# An antibody Fv against a MerR-type helix-turn-helix protein

The target is an HTH merR-type domain-containing protein from Priestia endophytica.

Target sequence: MSKNYTMKELVEQYNVSEDTLRYYEKIELLPPVDRKANGHRVYKEVHKETLKMIKCLKKTGMSLQQYLQALNVQLTENELHELDHIFDQNNG

Starting antibody, numbered sequentially along each chain: VH: QVQLLQGGAGLLKPSETLSLTCAVYGGSFGIMLWSWIRQPPGKGLEWIGEINGRGTTNYNPSLESRISISVDTSKNQVFLRVRFVTAADTAVYFCSGLQIEIDDDERTEIWGQGTMVTVSS VL: DIVMTQSPLSLPVTPGEPASISCRSSQSLLYSDGNNYLVWYLQKPGQAPHLLIYLASNRASGVPGRFSGSGSGTDFTLKISRVEVEDVGVYYCMQDYTDVYTFGQGTKLEIK

In silico complex, binder last:
């Protein structure tokens, strides 16, 4: 069963602002965010995992700019998964 | 510490193409959301469009058929082109960048000083 | 497009007195997340605009506490509790509820 999350749930769980989530979406740091017919954002597990990755980068000292540069190879969800493997290997 | 320097042609004839440059110094180019905004003399602000560091654009539909926004990541530059200009395109043109800090969610907007563009008759 | 209407268009004030600027949108800016997607800018004479307030009520970094934003839905207000001489300029509201951003026509604040 896939889990859906609201913007408010992600704000509370990851201690980020709503403005930050919209910004991450616009700069393509988050994968594409689906909308319901009423315009509400629907976040999926992939968005949750992306936020987890961003928090992890802060712990390792890697900048957001370094991470975004790695994403400039036009990543899909599969390519984001592959990047996850690279970070796990580096954290070894 | 991020600075925007605007450049490009200031005086055009009708039907020419307006080309403007926004050069970014201070090293935050890839994570900024870049915008172009214009202001006709004595009038209010009009949003033209935005572009991210990957080159993905979002344009004002009223201008979409005539405008192009692009980036050159190797030079940290943002560009605006407006084709087939008329006197209605006379305005001060601003570039701006938006960034939100991951540590404290602080919203930062940096604006260029503007470039006056005049389209003669 | 969402039409943003400001009042007054001209606002002469005496330093030390309060000021209030109204902004009305042609449709609700209240999103289902509970936020109002309304921004305030100040454009001082000869300068680019700079951010004052975002999400209707959040002060941007470095903006003095005498500025406050309020309102919900279609009606918004920017208040200056005590106007100072450096507050002169044109105030704009803007909506970022949609991805087609639109500004109010501006309110010129002047010292009388």
């Amino acid at each position: 069963m896939s889990k859906n999350y609201t913007m408010k749930e992600l704000v509370e769980q990851y201690n980020v602002s709503e403005d930050t989530l919209r910004y991450y979406e616009k700069i393509e740091l988050l994968p594409p965010v689906d909308r319901k017919a009423n315009g509400h954002r629907v976040y999926k597990e992939v968005h949750k995992e992306t936020l987890k990755m961003i928090k992890c980068l802060k712990k390792t000292g890697m900048s957001l700019q370094q991470y975004l540069q790695a994403l400039n190879v036009q990543l899909t969800e599969n390519e984001l998964h592959e990047l996850d493997h690279i970070f796990d290997q580096n954290n070894g | 510490q991020v600075q925007l320097l605007q450049g490009g042609a200031g005086l055009l004839k009708p039907s020419e193409t307006l080309s403007l440059t926004c050069a970014v110094y201070g090293g935050s180019f890839g994570i900024m959301l870049w915008s172009w905004i214009r202001q006709p003399p004595g009038k209010g602000l009009e949003w033209i469009g935005e572009i991210n560091g990957r080159g993905t654009t979002n344009y004002n539909p009223s201008l979409e058929s005539r405008i192009s926004i692009s980036v050159d990541t190797s030079k940290n530059q943002v560009f605006l082109r407006v084709r087939f200009v008329t006197a209605a395109d006379t305005a001060v043109y601003f570039c701006s960048g938006l960034q939100i800090e991951i540590d404290d969610d602080e919203r930062t907007e940096i604006w260029g000083q503007g470039t006056m563009v005049t389209v003669s008759s | 497009d969402i039409v943003m209407t400001q009042s007054p268009l001209s606002l002469p004030v005496t330093p030390g007195e309060p000021a209030s600027i109204s902004c009305r949108s042609s449709q609700s800016l209240l999103y289902s997340d509970g936020n109002n997607y309304l921004v305030w800018y100040l454009q001082k004479p000869g300068q680019a605009p700079h951010l004052l307030i975002y999400l209707a009520s959040n002060r941007a970094s470095g903006v003095p506490g005498r500025f406050s934003g309020s309102g919900s839905g279609t009606d918004f207000t920017l208040k200056i509790s005590r106007v100072e001489v450096e507050d002169v300029g044109v105030y704009y509201c803007m909506q970022d509820y949609t991805d087609v951003y639109t500004f109010g026509q501006g309110t010129k604040l002047e010292i009388k």

The structures and binding effects described here come from computation, and none has been measured.

## CDR-H3 and the surrounding loops

The first variant carries heavy-chain D105Q, which is predicted to stabilize the complex. The aspartate lies against target V16 and S17 and hydrogen-bonds to T20 and the S17 backbone. Glutamine keeps those bonds and the V16 contact while also reaching the backbone of target N15. Its longer, neutral amide can both donate and accept hydrogen bonds, which probably suits this exposed loop. The variant becomes the incumbent.

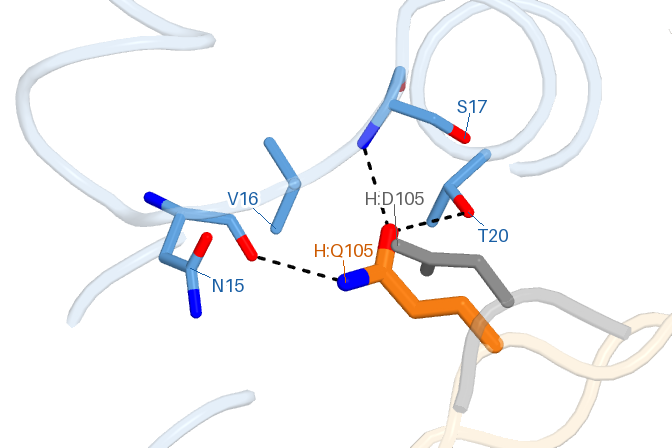
Heavy-chain D105Q beside target N15, V16, S17 and T20, with the old side chain in gray, the new one in orange and target residues in blue. These views use one predicted model apiece and draw its polar contacts as dashes; the discussion ignores those that don't recur across predictions.

Heavy-chain L98F with light-chain Y97D ranks about level with the incumbent. Phenylalanine settles against target Y23, which leucine only grazes, while light-chain position 97 stays marginal to target R22 despite its new negative charge. The salt bridge from heavy-chain R107 to target D19 disappears, so gains and losses may cancel. Neither edit is kept.

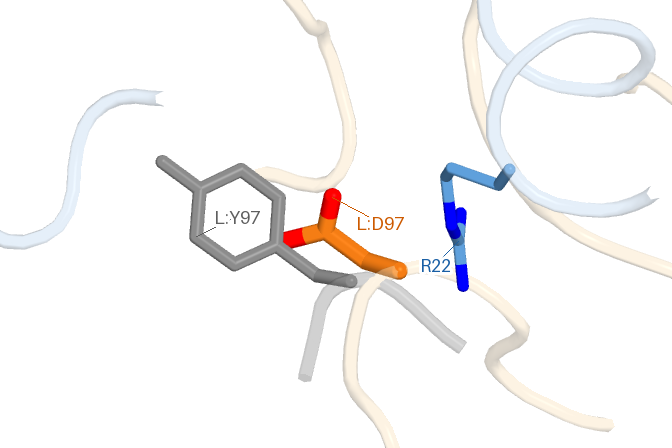
Light-chain Y97D near target R22.

Combining heavy-chain S28G and Q99T with light-chain Y31S and S32D also leaves the ranking essentially unchanged. On the heavy chain, glycine gives up a faint contact with target Q65, and threonine largely withdraws from target Y23. On the light chain, S31 trades tyrosine's contact with target M7 for a hydrogen bond to E18, while D32 merely brushes target K8. The incumbent stands.

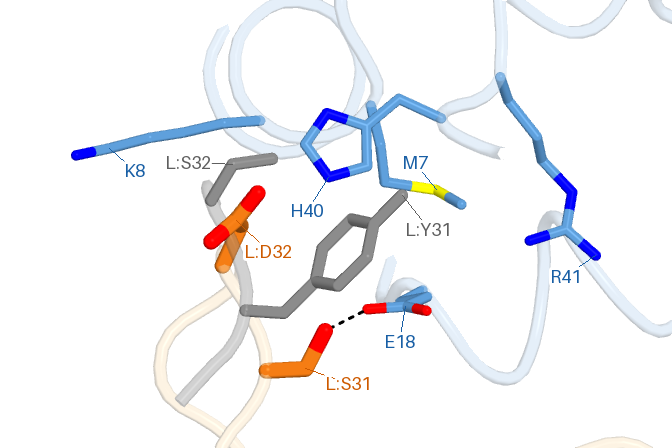
Light-chain Y31S and S32D with target M7, K8, E18, H40 and R41.

Heavy-chain Q105G with light-chain D33N is computed to be strongly unfavorable. Asparagine replaces a repulsion from target E18 with a hydrogen bond, which looks helpful. Glycine, however, forfeits the glutamine's bonds to target N15, S17 and T20, and heavy-chain Q99 and R107 lose their contacts with target Y23 and D19. Removing the polar anchor at heavy-chain 105 is the likelier cause, though neither edit is tested alone.

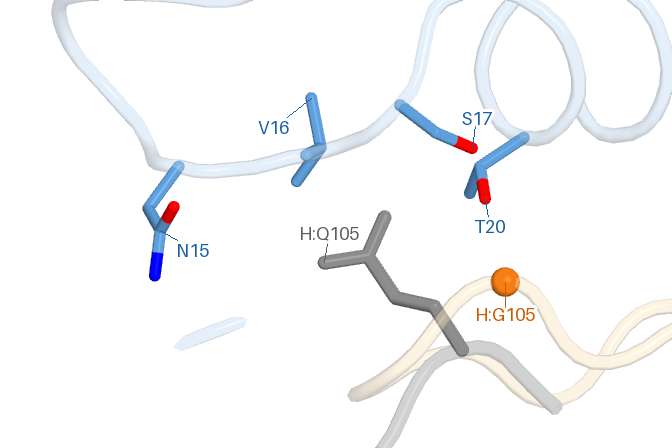
Heavy-chain Q105G beside target N15, V16, S17 and T20.

## CDR-L1 and CDR-H2

Heavy-chain I102A together with light-chain D33L ranks better. Alanine retains the isoleucine's contact with target L64, so the more visible change is on the light chain. There the aspartate sits uncomfortably near target E18, whereas leucine nestles among M7, K8, V11 and E18 and bonds to E18 through its backbone. Exchanging repulsion for nonpolar contact plausibly helps, although the credit belongs to the pair. Both edits enter the incumbent.

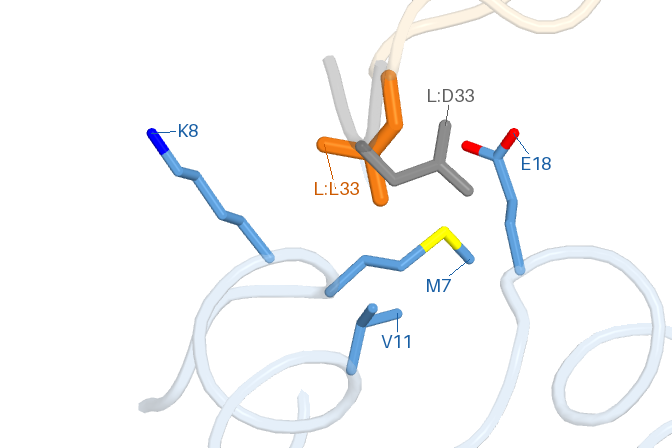
Light-chain D33L among target M7, K8, V11 and E18.

The variant with heavy-chain N52D and I100H ranks far worse. It cannot be placed reliably on the target, so only the old contacts offer clues. Heavy-chain N52 hydrogen-bonds to target E28 and the K26 backbone; aspartate would lack its donor group and bring negative charge toward E28. Heavy-chain I100 rests on target D19, T20 and Y23, where a polar ring may fit poorly. Either edit could be responsible.

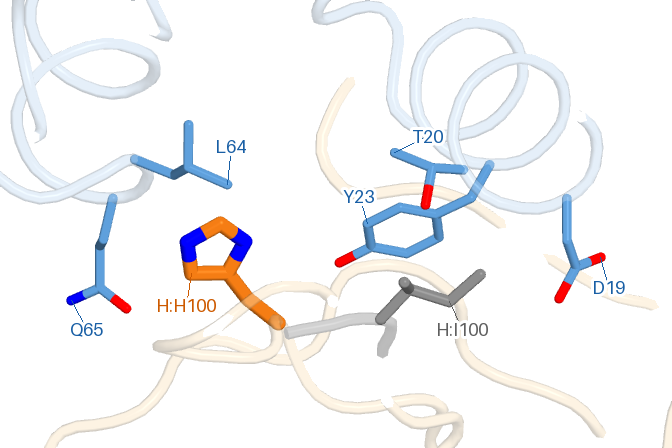
Heavy-chain I100H, laid onto the earlier design's pose, with target D19, T20, Y23, L64 and Q65.

Shortening two heavy-chain side chains through L33A and N52S is predicted to destabilize the complex. Alanine still meets target K26, and serine retains contact with target I27 and a hydrogen bond to E28. The bond from position 52 to the K26 backbone is gone, however, as is the salt bridge from light-chain D99 to that lysine. A looser hold on target K26 may explain the decline.

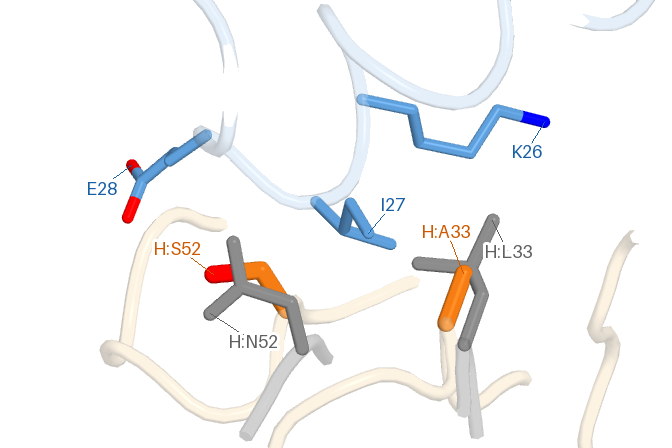
Heavy-chain N52S and L33A near target K26, I27 and E28.

Heavy-chain S28G and light-chain Y31S return as a pair and are computed to be favorable. Glycine now forms a backbone hydrogen bond to target Q65, perhaps because the loop bends more freely. Light-chain S31 gives up tyrosine's bond to target R41 and bonds to E18, while light-chain S32 and L33 lose their own bonds to that glutamate. The earlier, neutral variant containing this pair had additional edits and a different parent, so either difference could matter. Both edits are carried forward.

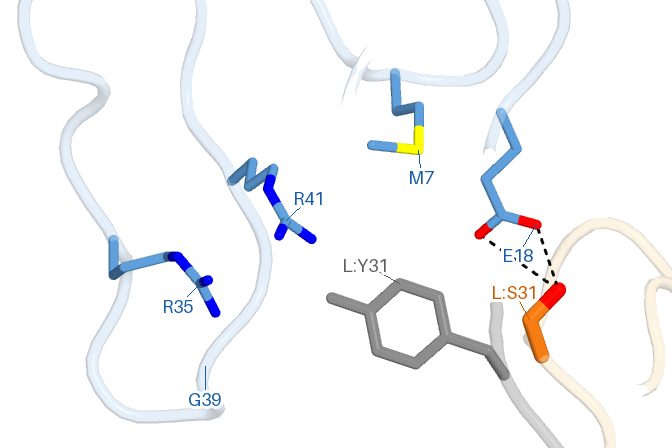
Light-chain Y31S with target M7, E18, R35, G39 and R41.

## The target helix from D19 to I27

A variant combining heavy-chain I100M with light-chain L55N, D96W and D99Y ranks worse. Methionine keeps contact with target D19 and Y23 but not T20. On the light chain, N55 hydrogen-bonds to target D19, W96 spreads over D19 and R22, and Y99 reaches R22, K26 and R41. These additions accompany the loss of the light-chain D99 salt bridge to target K26, and heavy-chain L98 and Q99 slip away from target Y23. More contact evidently need not mean better predicted binding.

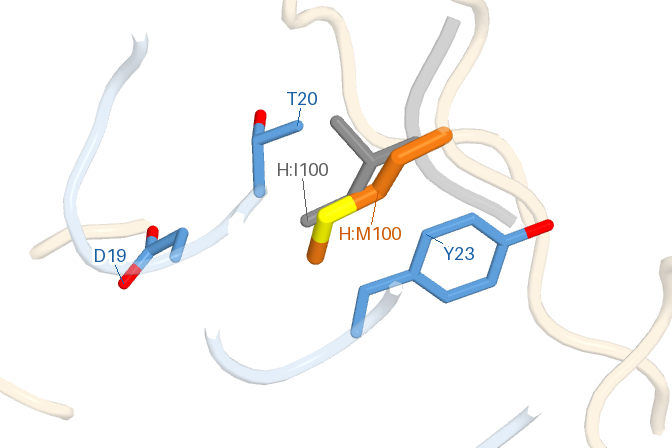
Heavy-chain I100M against target D19, T20 and Y23.

Light-chain Y97F alone is computed to be roughly neutral and is not adopted. This position hydrogen-bonds to target R22 through its backbone, and phenylalanine does so just as tyrosine does. The hydroxyl appears dispensable.

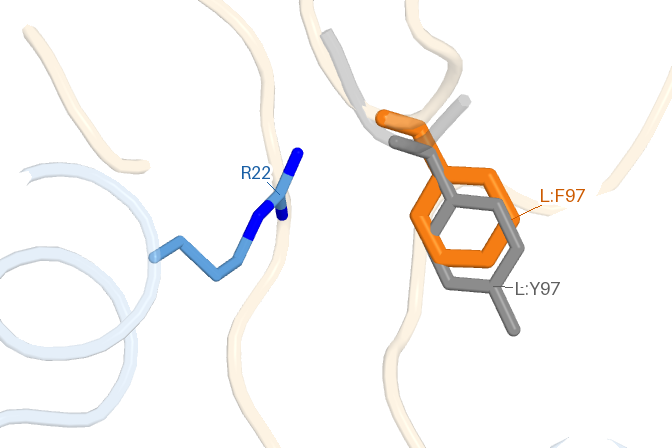
Light-chain Y97F beside target R22.

With heavy-chain M32H and Q99A, the ranking hardly moves. Histidine, like methionine, only skims target I27, and alanine surrenders most of the glutamine's contact with target Y23. Together with the earlier threonine variant, this suggests that heavy-chain 99 contributes little. The incumbent is retained.

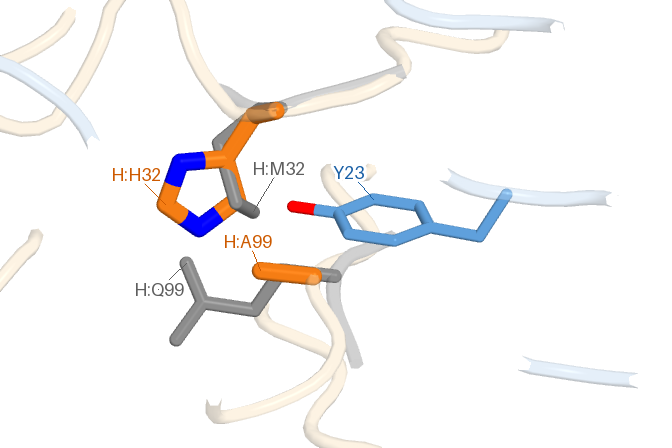
Heavy-chain Q99A and M32H, with target Y23.

Light-chain D96W and D99W together are predicted to destabilize the complex. W96 preserves the backbone bond to target R22 and adds contact with D19. W99 lies along target K26 but cannot pair with its charge, and a new salt bridge from heavy-chain E50 to that lysine apparently does not compensate. As with the tyrosine variant, losing light-chain D99 is a plausible cause, but D96W is present both times and could share the blame.

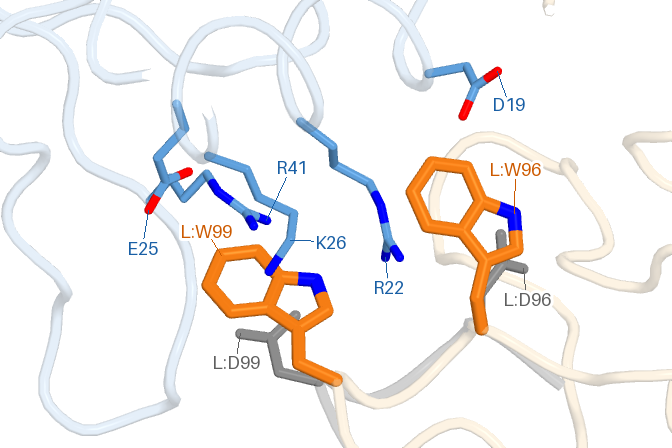
Light-chain D99W and D96W with target D19, R22, E25, K26 and R41.

Pairing heavy-chain L33F with light-chain L55I ranks far worse. Phenylalanine extends the leucine's contact from target K26 to I27, and isoleucine stays against target D19, so the local contacts do not explain the drop. Elsewhere, heavy-chain Q99 leaves target Y23, heavy-chain Q105 loses a bond to target S17, and light-chain Y97 loses its bond to target R22. The bulkier ring may shift the whole fit, though that is conjecture.

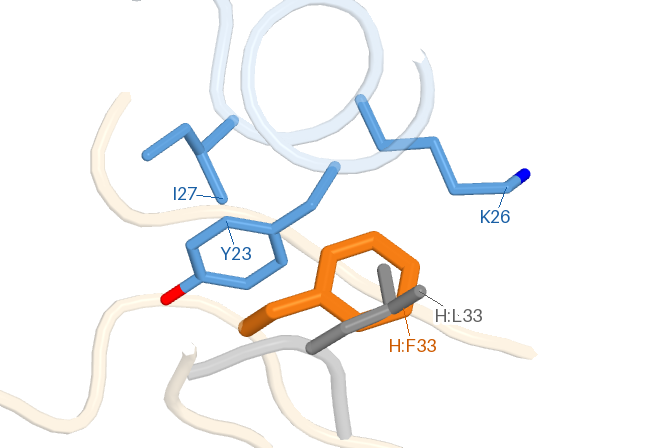
Heavy-chain L33F beside target Y23, K26 and I27.

## The heavy-chain loops and the rim of the interface

Heavy-chain G30L with light-chain L33M has little predicted effect. Where glycine scarcely reaches the target, leucine lies across Q65, L68 and Q69 and makes a backbone bond to Q65. Methionine occupies the same target patch as the light-chain leucine: M7, K8, V11 and E18. The added contact brings no net benefit in this pairing, and the incumbent stays.

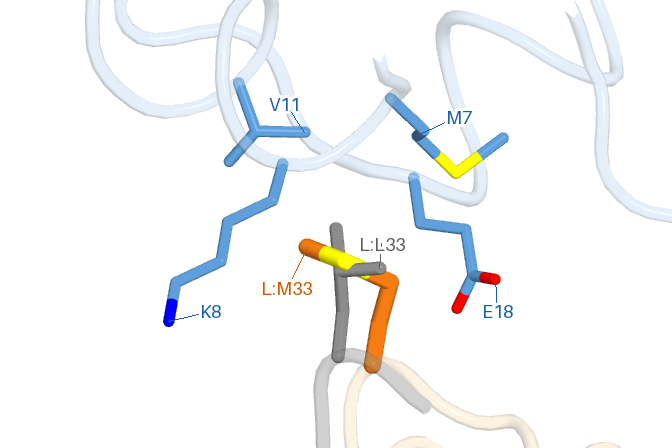
Light-chain L33M among target M7, K8, V11 and E18.

The combination of heavy-chain N52K and light-chain D99F is computed to be strongly unfavorable. No dependable binding arrangement emerges. Lysine might seem a natural partner for target E28, but it is much longer than the asparagine that bridges E28 and the K26 backbone. Phenylalanine meanwhile removes a salt bridge to target K26. Disturbing that residue from both chains may be what undoes the fit.

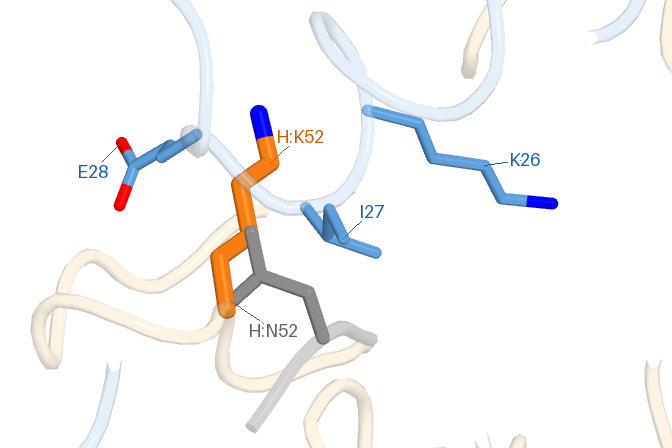
Heavy-chain N52K near target K26, I27 and E28.

On its own, heavy-chain N58I ranks about the same as the incumbent and is set aside. The asparagine has no persistent target partner, and isoleucine only brushes target K26. Nearby, heavy-chain L33 gains contacts and heavy-chain E50 pairs with target K26, while heavy-chain N52 leaves target I27, all with no net effect.

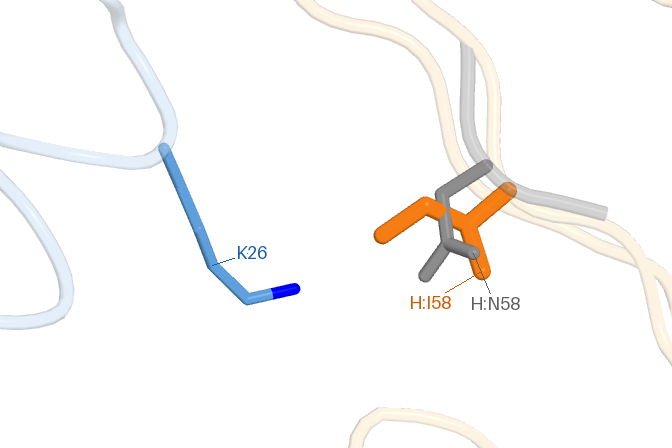
Heavy-chain N58I near target K26.

Heavy-chain E109Q is likewise predicted to be neutral and is not kept. Neither side chain holds any lasting contact with the target. The salt bridge from heavy-chain R107 to target D19 reappears, but it comes and goes among these variants without tracking their ranking.

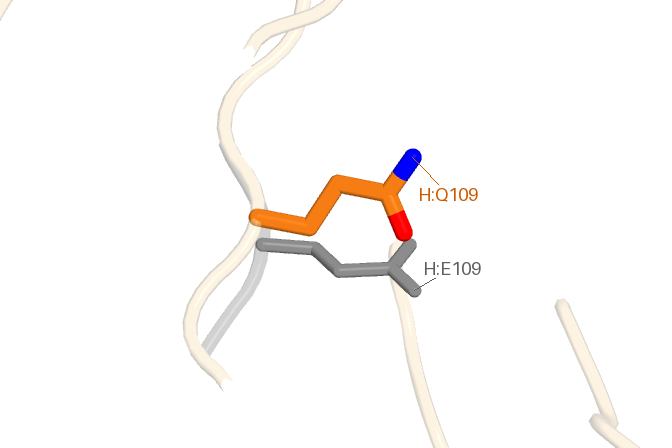
Heavy-chain E109Q, with no target residue close enough to be drawn.

The heavy-chain edits G30L, M32H, N58I and T108K together are predicted to stabilize the complex. L30 again covers target Q65, L68 and Q69 and bonds to Q65 through its backbone. H32 stays marginal to target I27, and neither I58 nor K108 engages the target consistently. Heavy-chain E50 and R107 gain salt bridges to target K26 and D19. The leucine is the most visible addition, but it, H32 and I58 have each appeared in neutral variants, and T108K is never tested alone, so no single edit earns the credit. The whole set is adopted.

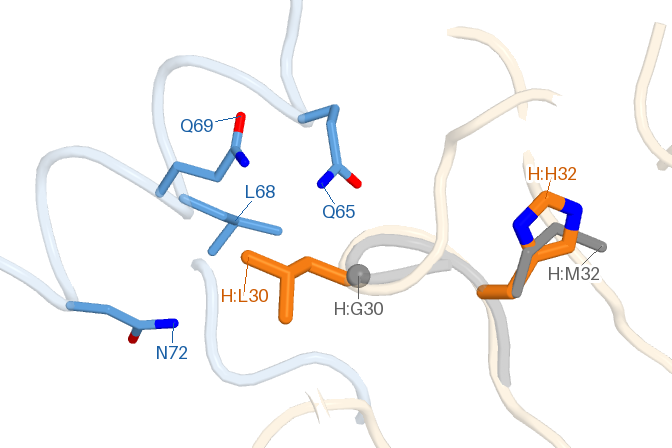
Heavy-chain G30L and M32H, with target Q65, L68, Q69 and N72.

## The complete interface

This last variant is the best overall, ranking far better than the starting antibody, and its interface is predicted with confidence. It carries heavy-chain S28G, G30L, M32H, N58I, I102A, D105Q and T108K, with light-chain Y31S and D33L.

Final design: VH: QVQLLQGGAGLLKPSETLSLTCAVYGGGFLIHLWSWIRQPPGKGLEWIGEINGRGTTIYNPSLESRISISVDTSKNQVFLRVRFVTAADTAVYFCSGLQIEADDQERKEIWGQGTMVTVSS VL: DIVMTQSPLSLPVTPGEPASISCRSSQSLLSSLGNNYLVWYLQKPGQAPHLLIYLASNRASGVPGRFSGSGSGTDFTLKISRVEVEDVGVYYCMQDYTDVYTFGQGTKLEIK

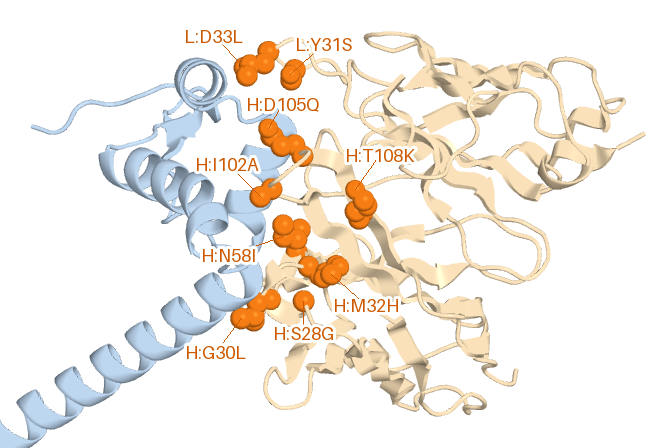
The final complex, with the target in pale blue, the binder in pale orange and side chains that differ from the start as orange spheres.

The predictions favor a close polar fit around target K26 and E28. Heavy-chain N52 supplies an amide that bridges the two, heavy-chain T56 adds a hydroxyl for E28, and heavy-chain E50 with light-chain D99 and Y101 meets the lysine's charge. Medium-sized aliphatic residues appear to suit the same helix, with heavy-chain L33 against target K26 and I27, and heavy-chain I100 against target D19, T20 and Y23.

On either side, the predictions favor a long, neutral hydrogen-bonding side chain at heavy-chain 105 for target N15, S17 and T20, and leucine or methionine at light-chain 33 for the patch around target M7 and V11. A small hydroxyl at light-chain 31 serves target E18. Heavy-chain CDR-H1 offers backbone bonds to target Q65 and accommodates a leucine over L68, while heavy-chain D103 pairs with target K58.

Designs fare worse in the predictions when they remove the side chain at heavy-chain 105, replace heavy-chain N52, shrink or enlarge heavy-chain L33, replace heavy-chain I100, or put aromatic rings at light-chain 96 and 99. Each of those warnings comes from combined edits and is therefore provisional. The broader preference is for matched charges and well-placed hydrogen bonds, with no acid beside target E18 and no bulk added at the expense of the polar contacts around target K26.